# Side-chain changes in a nanobody designed against a PilZ domain-containing protein

The target was a PilZ domain-containing protein from unclassified Acidobacteriota.

Target sequence: MDDERRSDRRVGVNLSTRWRGVTGSHEGRIEDLSVNGCFVNTKGAADVGEIISLLIKRPSGQWLPLRGKVVSTQQLVGFSLSFSILDEKEQQSLRELVEIHA

Starting nanobody (both chains numbered sequentially): QVQLQESGGGLVQAGGSLRLSCAASGRTDGIRAMGWFRQAPGKEREFVAAIFWFSGNANYADSVKGRFTISRDNAKNTVYLQMNSLKPEDTAVYYCAAAEGPNFNGSEDYWGQGTQVTVSS

Predicted starting complex, target first:
């Protein structure tokens, strides 16, 4: 039985990220991750509702390119991101990444 | 579900040091971040420092960088704030916070009752 909560499970991670938004290009760390979103620990600023492009560095060293919408921010800490519509390859890559860190 | 108990506050002279502790109890397996906020009389509560539970990465307010260090002991579910080179401007009630998401802005956040830090000149 597939539990919707299990497919939305958030796992703790510590992955490098590079992201681009209205304020330009920034770096950071992904602190938690699910198939639907992540938290970006960064000094770069982003506003709620902003669409950003994001690269997440897998443990293999390969970059996973994604897009998402900023859902919430915490000054001096970072922001939560909800991933935009993902193709099947992106979804599978995210599931694998989440499972490795589960 | 999560209870936070702060300790270590008190009176200290400018230039001195204090170490705050915050122990989490209850259902703690969902905590993703812990941190410290402070509120001086007549001012808004402000972020001081936070540590992400899994990674150990830490963030600081500019006003405390280089003077304060946040750390954690995962076995004890405890976070510490080492405060060095204290200034009268650091006088405040310090609140421990814990979040099940990696931020501190939701109904799932937990807060301690606060501990007073007073820095005399």
């Amino acid at each position: 039985m597939d539990d919707e909560r299990r497919s939305d499970r958030r796992v703790g991670v510590n992955l490098s990220t590079r992201w681009r938004g209205v304020t330009g290009s920034h770096e950071g760390r992904i602190e938690d991750l699910s198939v639907n979103g992540c938290f970006v620990n960064t000094k770069g600023a982003a506003d709620v509702g902003e669409i950003i492009s994001l690269l997440i560095k897998r443990p293999s060293g390969q970059w996973l390119p994604l897009r998402g919408k900023v859902v919430s921010t915490q000054q001096l800490v970072g922001f939560s991101l909800s991933f935009s519509i993902l193709d099947e390859k992106e979804q599978q890559s995210l599931r694998e990444l989440v499972e490795i860190h589960a | 579900q999560v209870q936070l108990q702060e300790s270590g506050g008190g009176l200290v002279q400018a230039g001195g040091s204090l170490r705050l502790s915050c122990a989490a109890s209850g259902r703690t397996d969902g905590i993703r971040a812990m941190g410290w906020f402070r509120q001086a009389p007549g001012k808004e509560r402000e972020f001081v420092a936070a540590i992400f539970w899994f990674s150990g990465n830490a963030n600081y307010a500019d006003s405390v960088k280089g003077r304060f260090t946040i750390s954690r002991d995962n076995a004890k579910n405890t976070v510490y704030l080492q405060m060095n080179s204290l200034k009268p401007e650091d006088t405040a009630v310090y609140y421990c916070a814990a979040a099940e998401g990696p931020n501190f802005n939701g109904s799932e956040d937990y807060w301690g009752q606060g501990t007073q830090v007073t820095v005399s000149s």

All structures and binding outcomes below were predicted by computer rather than measured.

## CDR2 and the neighbouring loops

The Arg32Lys/Pro102Asn mutant's predicted affinity fell sharply relative to the starting design, which served as the reference. In the reference, binder Arg32 in CDR1 hydrogen-bonded to the backbone of target Arg10, and Pro102 in CDR3 packed against target Asp32 and Phe39. The mutant could not be placed reliably on the target, and the effects of the two changes could not be separated.

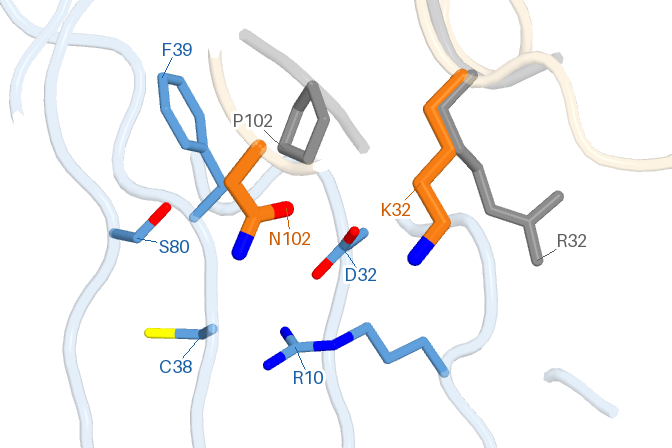
Arg32Lys and Pro102Asn overlaid on the reference pose near target Arg10, Asp32 and Phe39, with old side chains gray, new ones orange and target residues blue. These views use one predicted model apiece and draw its polar contacts as dashes; the text goes by what most predictions agree on, which may be fewer bonds.

The Phe52His mutant was predicted to bind far less avidly than the reference. Phe52 in CDR2 had rested against target Glu31, Phe39, Asn41 and Val77, whereas histidine gave no dependable binding mode. Its smaller, more polar ring was probably a poor match for this partly hydrophobic surface.

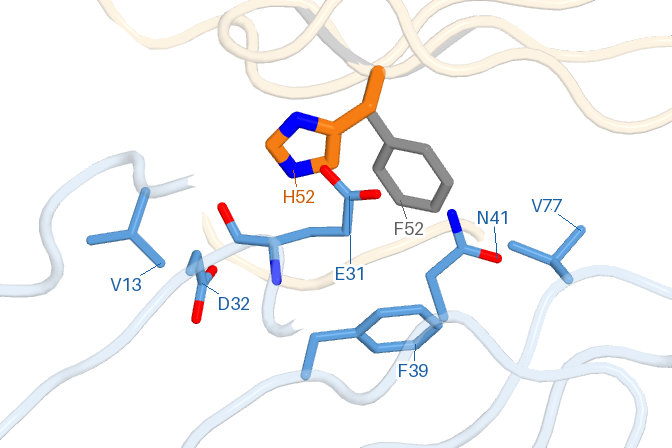
Phe52His overlaid on the reference pose near target Glu31, Phe39, Asn41 and Val77.

For Ser55Gly, the prediction was much worse binding. Ser55 in CDR2 had packed against target Asn14 and hydrogen-bonded to target Glu31, and the mutant's position on the target was uncertain. Glycine removed the hydroxyl that suited the glutamate and may also have loosened the loop.

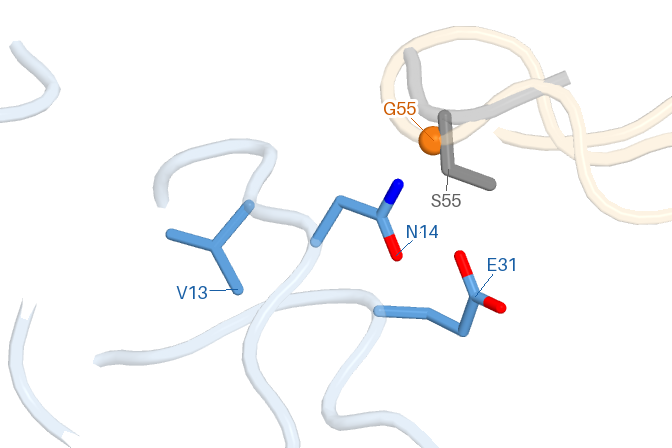
Ser55Gly overlaid on the reference pose near target Val13, Asn14 and Glu31.

Ala58Thr behaved in the model as a severely compromised binder. Ala58 in CDR2 had made no persistent contact with the target, yet the mutant yielded no reliable complex. The contacts did not explain this loss.

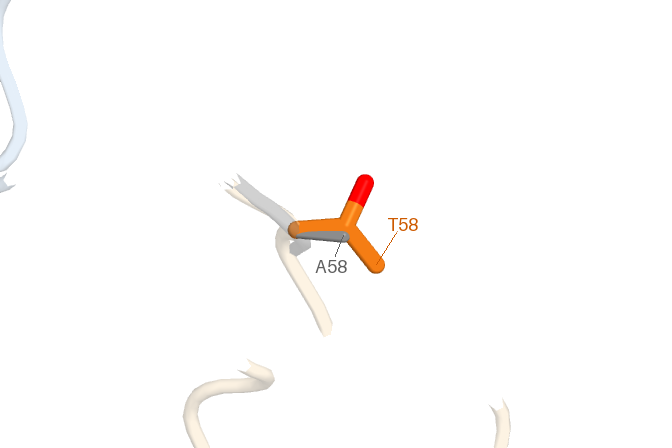
Ala58Thr overlaid on the reference pose, with no target residue close enough to be drawn.

## The middle of CDR3

The Asn105Gly mutant's predicted affinity increased, and it became the reference. Asn105 had hydrogen-bonded to the backbone of target Thr73, while glycine only grazed target Gln74. Binder Asn103 gained packing against target Ser72, and Pro102 lost its packing on target Phe39. The backbone freedom of glycine may have let CDR3 settle more favorably, outweighing the lost hydrogen bond.

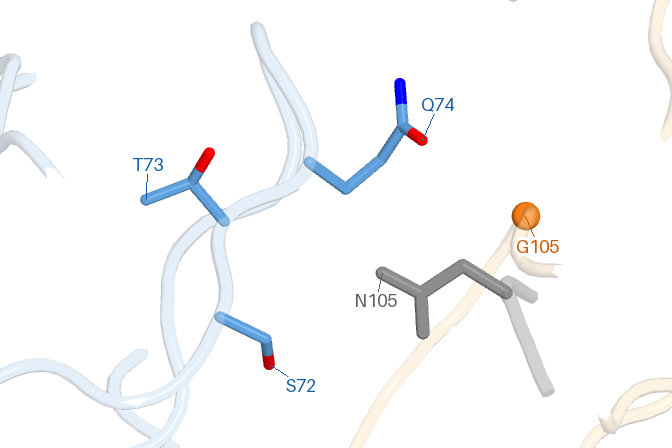
Asn105Gly beside target Ser72, Thr73 and Gln74.

The Gly105Asp mutant was expected to bind far less avidly than the reference. The glycine's light contact with target Gln74 gave way to a complex that could not be modelled with confidence. Since glycine had also outperformed asparagine, the position appeared to prefer no side chain, with a negative charge perhaps adding a further penalty.

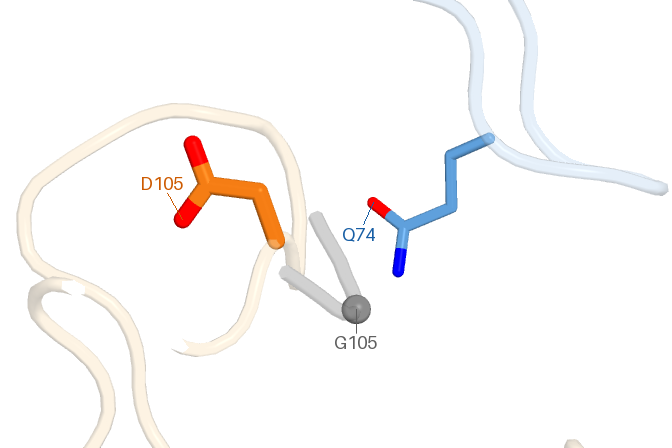
Gly105Asp beside target Gln74.

For Pro102Ala, the prediction was essentially no change in binding, and the reference was kept. Proline had only brushed target Arg10, Phe39 and Ser80, and alanine similarly brushed target Asp32 and Phe39, while binder Asn103 lost its packing on target Ser72. The proline ring seemed to contribute little in this background.

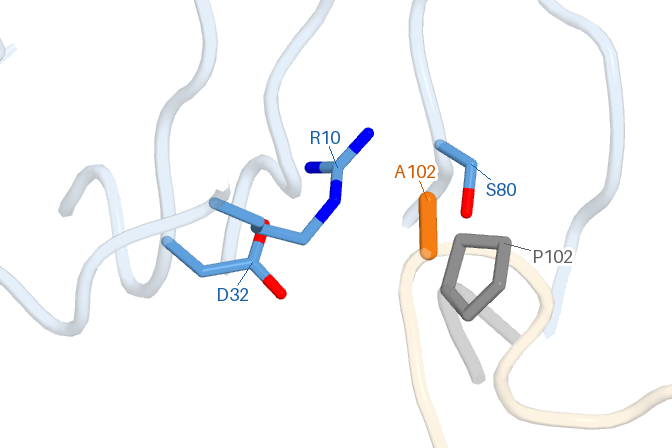
Pro102Ala near target Arg10, Asp32 and Ser80.

## CDR2 and the flanks of CDR3

Phe52Asn/Asn57Tyr behaved in the model as a badly compromised binder. It gave up both the aromatic ring lying on target Phe39 and Val77 and the CDR2 amide that hydrogen-bonded to target Asn14 and Glu31. No credible binding mode emerged, and either change could have been responsible.

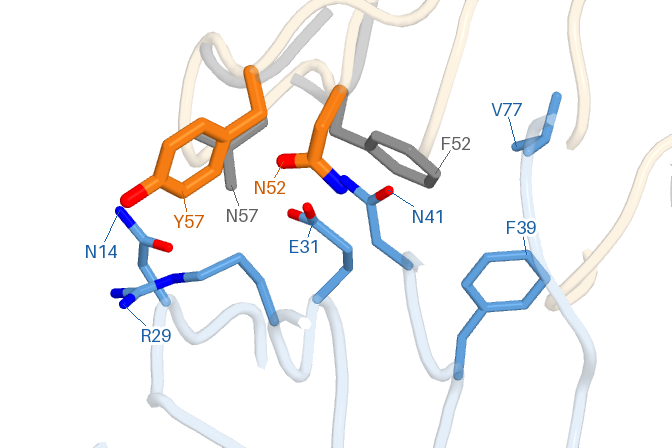
Phe52Asn and Asn57Tyr overlaid on the reference pose near target Asn14, Glu31, Phe39 and Val77.

The Ala58Thr/Ala99Leu/Gly101Ile/Ser107Thr mutant's predicted affinity increased, and all four changes were carried forward. None of the original residues had touched the target consistently. In CDR3, Leu99 now packed against target Phe39 and Gln74, Ile101 lay against target Arg10, and Thr107 grazed target Ser72 and Ser80. Binder Asn57 lost its packing on target Glu31, and Asn103 lost its hold on target Ser72.

The added nonpolar surface plausibly outweighed these losses, although no single change could be credited. Thr58 still made no lasting contact, and its presence in an improved mutant suggested that its earlier cost depended on context.

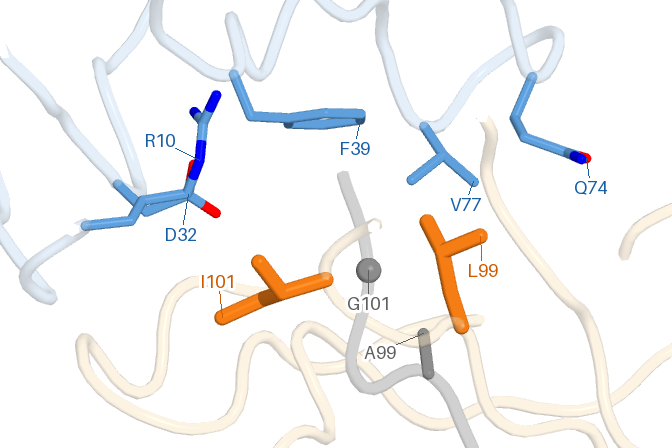
Ala99Leu and Gly101Ile near target Arg10, Asp32, Phe39, Gln74 and Val77.

The Glu100Val mutant was predicted to bind more avidly than the reference and replaced it. Neither residue at this CDR3 position engaged the target consistently, so the contacts offered no explanation. Valine may have steadied the loop, or removing a negative charge may have eased the approach to target Glu31 and Asp32.

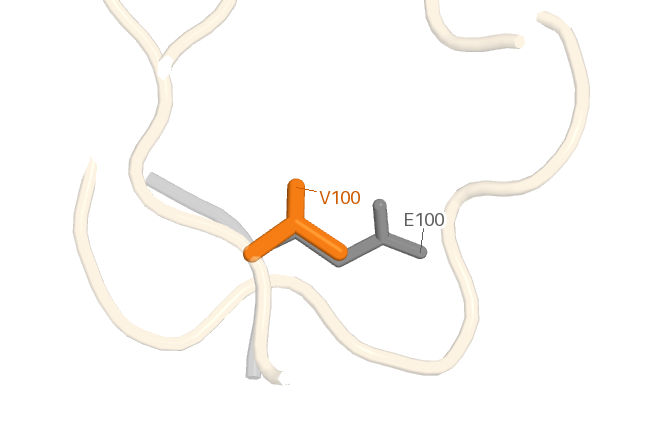
Glu100Val, with no target residue close enough to be drawn.

For Phe52Asp, the prediction was much worse binding, with no well-defined complex. Aspartate could not reproduce the ring's packing against target Phe39 and Val77. It would also have put a carboxylate near target Glu31, probably adding repulsion to the loss of hydrophobic contact.

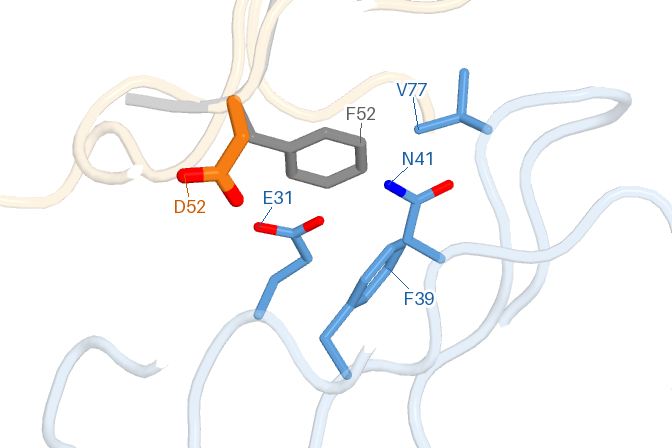
Phe52Asp overlaid on the reference pose near target Glu31, Phe39, Asn41 and Val77.

Phe54Ser/Ile101Tyr behaved in the model as a weaker binder. Phe54 in CDR2 had covered target Gly12 and Val13, which serine scarcely reached. Tyr101 packed against target Arg10 and Asp32, as Ile101 did in the reference. The lost aromatic cover was the more visible cause, but neither change was tested alone.

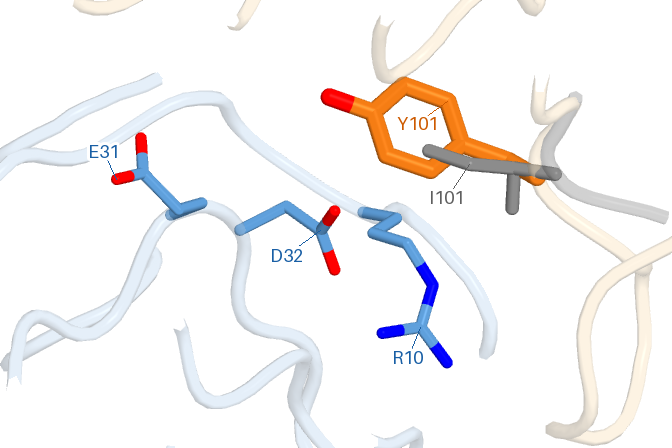
Ile101Tyr near target Arg10, Glu31 and Asp32.

The Leu99Val mutant's predicted affinity decreased. Leucine had packed against target Gln74, whereas valine made only glancing contact, and binder Ile101 no longer packed on target Asp32. Because both side chains are hydrophobic, the result suggested that the position needed leucine's extra reach.

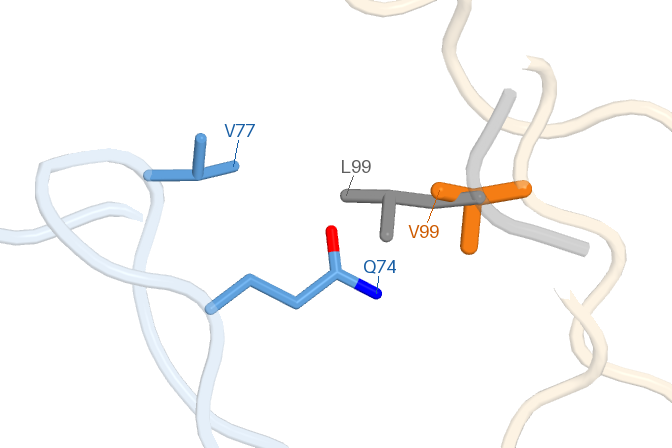
Leu99Val near target Gln74 and Val77.

The Phe52Asn mutant was expected to bind far less avidly than the reference. The ring's contacts with target Glu31, Phe39, Asn41 and Val77 again gave way to an uncertain complex. Asparagine resembles aspartate but is neutral, so losing the large nonpolar side chain appeared sufficient to do the damage, even without charge repulsion.

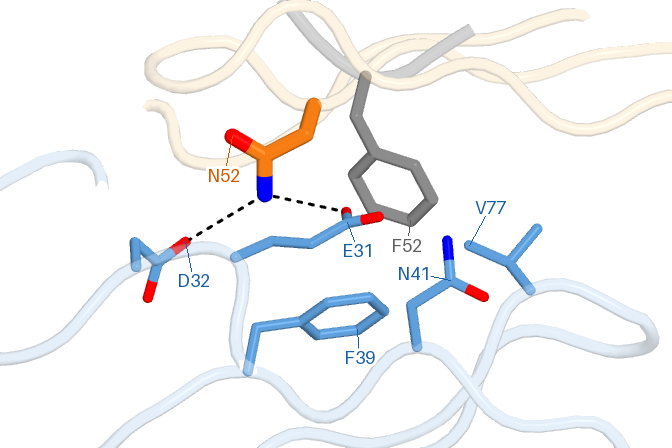
Phe52Asn near target Glu31, Phe39, Asn41 and Val77.

## The Val71–Ser80 strands and the CDR2 face

For Pro102Gly/Gly106Arg, the prediction was better binding, and the mutant became the reference. Position 102 made no stable contact before or after. Gly106 had made none either, but arginine packed against target Val71 and hydrogen-bonded to its backbone. The backbones of binder Gly105 and Thr107 gained hydrogen bonds to target Ser80 and Ser72, respectively, while Ile101 lost its packing on target Asp32.

Arginine's long aliphatic stem and polar tip suited a site offering both a valine side chain and an accessible backbone. Gly102 may have helped the loop rearrange, and the gain could be assigned only to the pair.

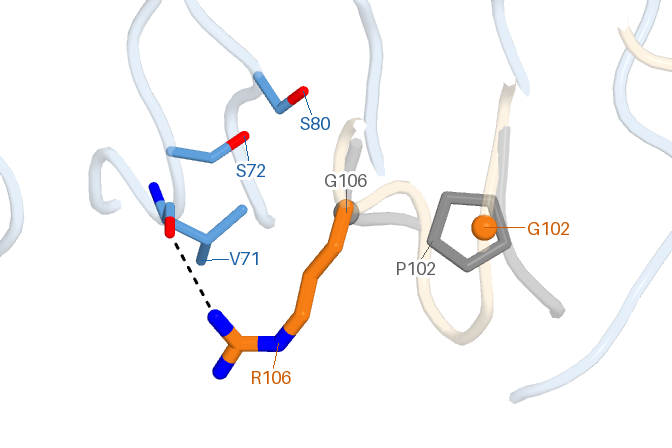
Pro102Gly and Gly106Arg near target Val71, Ser72 and Ser80.

Ser55Arg behaved in the model as a much poorer binder. Arginine hydrogen-bonded to the backbone of target Gly12, abandoning serine's contacts with target Asn14 and Glu31. Binder Phe54 traded packing on target Val13 for Asp32, Asn57 regained packing on target Glu31, and Tyr60 lost its backbone hydrogen bond to target Lys43. Together with the glycine result, this suggested that a small hydroxyl-bearing residue suited the site, and that a nearby acid did not guarantee a salt bridge.

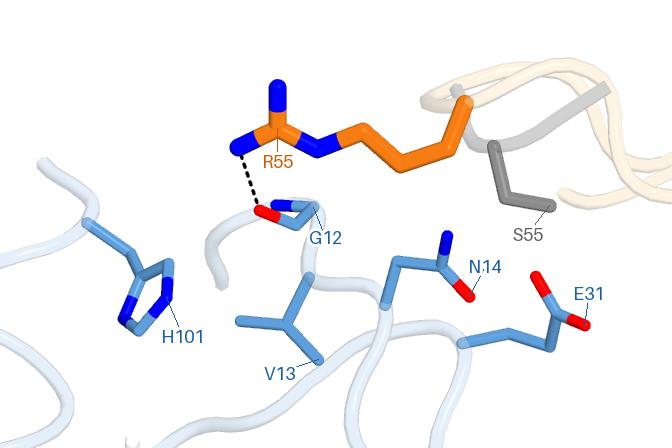
Ser55Arg near target Gly12, Val13, Asn14 and Glu31.

The Phe52Val/Phe54Ser/Phe104Tyr/Asp109Thr mutant's predicted affinity dropped steeply, and its placement on the target was unresolved. In CDR3, Phe104 and Asp109 had only skimmed target Arg10 and Gln74, respectively. The removal of both CDR2 rings, which had covered target Val13, Phe39 and Val77, was therefore the likelier cause, though this remained an inference.

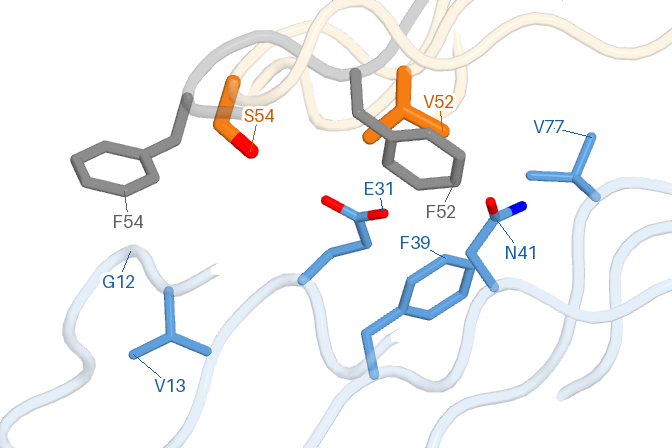
Phe52Val and Phe54Ser overlaid on the reference pose near target Gly12, Val13, Phe39 and Val77.

The Arg32Lys/Phe52Trp/Asn59Lys/Asp109Phe mutant was predicted to bind far less avidly than the reference. Binder Lys32 kept the salt bridge to target Asp32 but lacked arginine's packing on target Phe39 and hydrogen bond to target Ser80. Trp52 still packed on target Glu31 and Phe39, but no longer on Asn41 or Val77. In CDR2, Lys59 retained asparagine's hydrogen bonds to target Asn41 and the Leu76 backbone, and also reached the Val77 backbone. Phe109 packed on target Gln74, which aspartate had only skimmed.

Elsewhere, binder Ile101 and Gly105 gained contacts, while Tyr60, Leu99 and Arg106 lost their links to target Lys43, Val77 and the Val71 backbone, respectively. The bulkier tryptophan may have shifted the interface, but the four changes could not be disentangled.

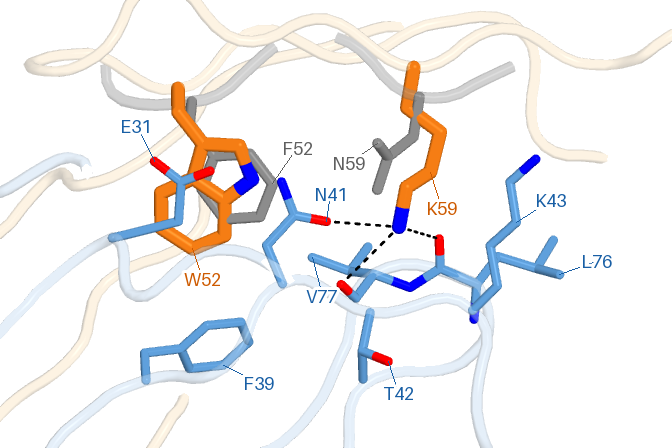
Phe52Trp and Asn59Lys near target Glu31, Phe39, Asn41, Leu76 and Val77.

## The complete interface

The best design was the reference established by Pro102Gly/Gly106Arg. It carried Ala58Thr, Ala99Leu, Glu100Val, Gly101Ile, Pro102Gly, Asn105Gly, Gly106Arg and Ser107Thr. Its interface was modelled with confidence, and its predicted binding was far better than that of the starting nanobody.

Final sequence: QVQLQESGGGLVQAGGSLRLSCAASGRTDGIRAMGWFRQAPGKEREFVAAIFWFSGNTNYADSVKGRFTISRDNAKNTVYLQMNSLKPEDTAVYYCAALVIGNFGRTEDYWGQGTQVTVSS

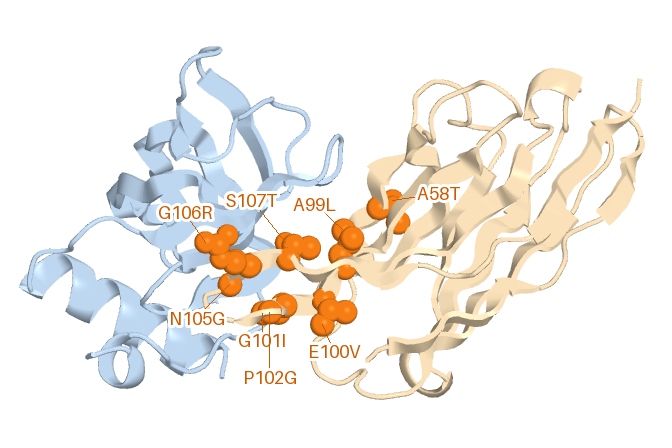
The final complex, with the target pale blue, the binder pale orange and side chains that differ from the start shown as orange spheres.

The predictions favored preserving the contact residues of CDR2. Binder position 52 called for phenylalanine against target Phe39 and Val77, supported by framework Phe47 on target Leu76 and Val77, and by Phe54 over target Gly12 and Val13. Small polar side chains served the surrounding surface, with Ser55 and Asn57 engaging target Asn14 and Glu31, and Asn59 bonding to target Asn41 and the Leu76 backbone. In CDR1, Arg32 paired with target Asp32 while also reaching target Phe39 and Ser80, despite the like charge of target Arg10 nearby.

CDR3 offered the room for improvement. There the predictions favored leucine at 99 to reach target Gln74 and Val77, valine over glutamate at 100, and glycine at 105. Ile101 against target Arg10, Arg106 against target Val71, and Thr107 beside target Ser72 and Ser80 completed the interface, although each was introduced only in combination. The changes to avoid were small or polar replacements for binder Phe52, removal or marked enlargement of the Ser55 side chain, shortening of Leu99, and aspartate at position 105.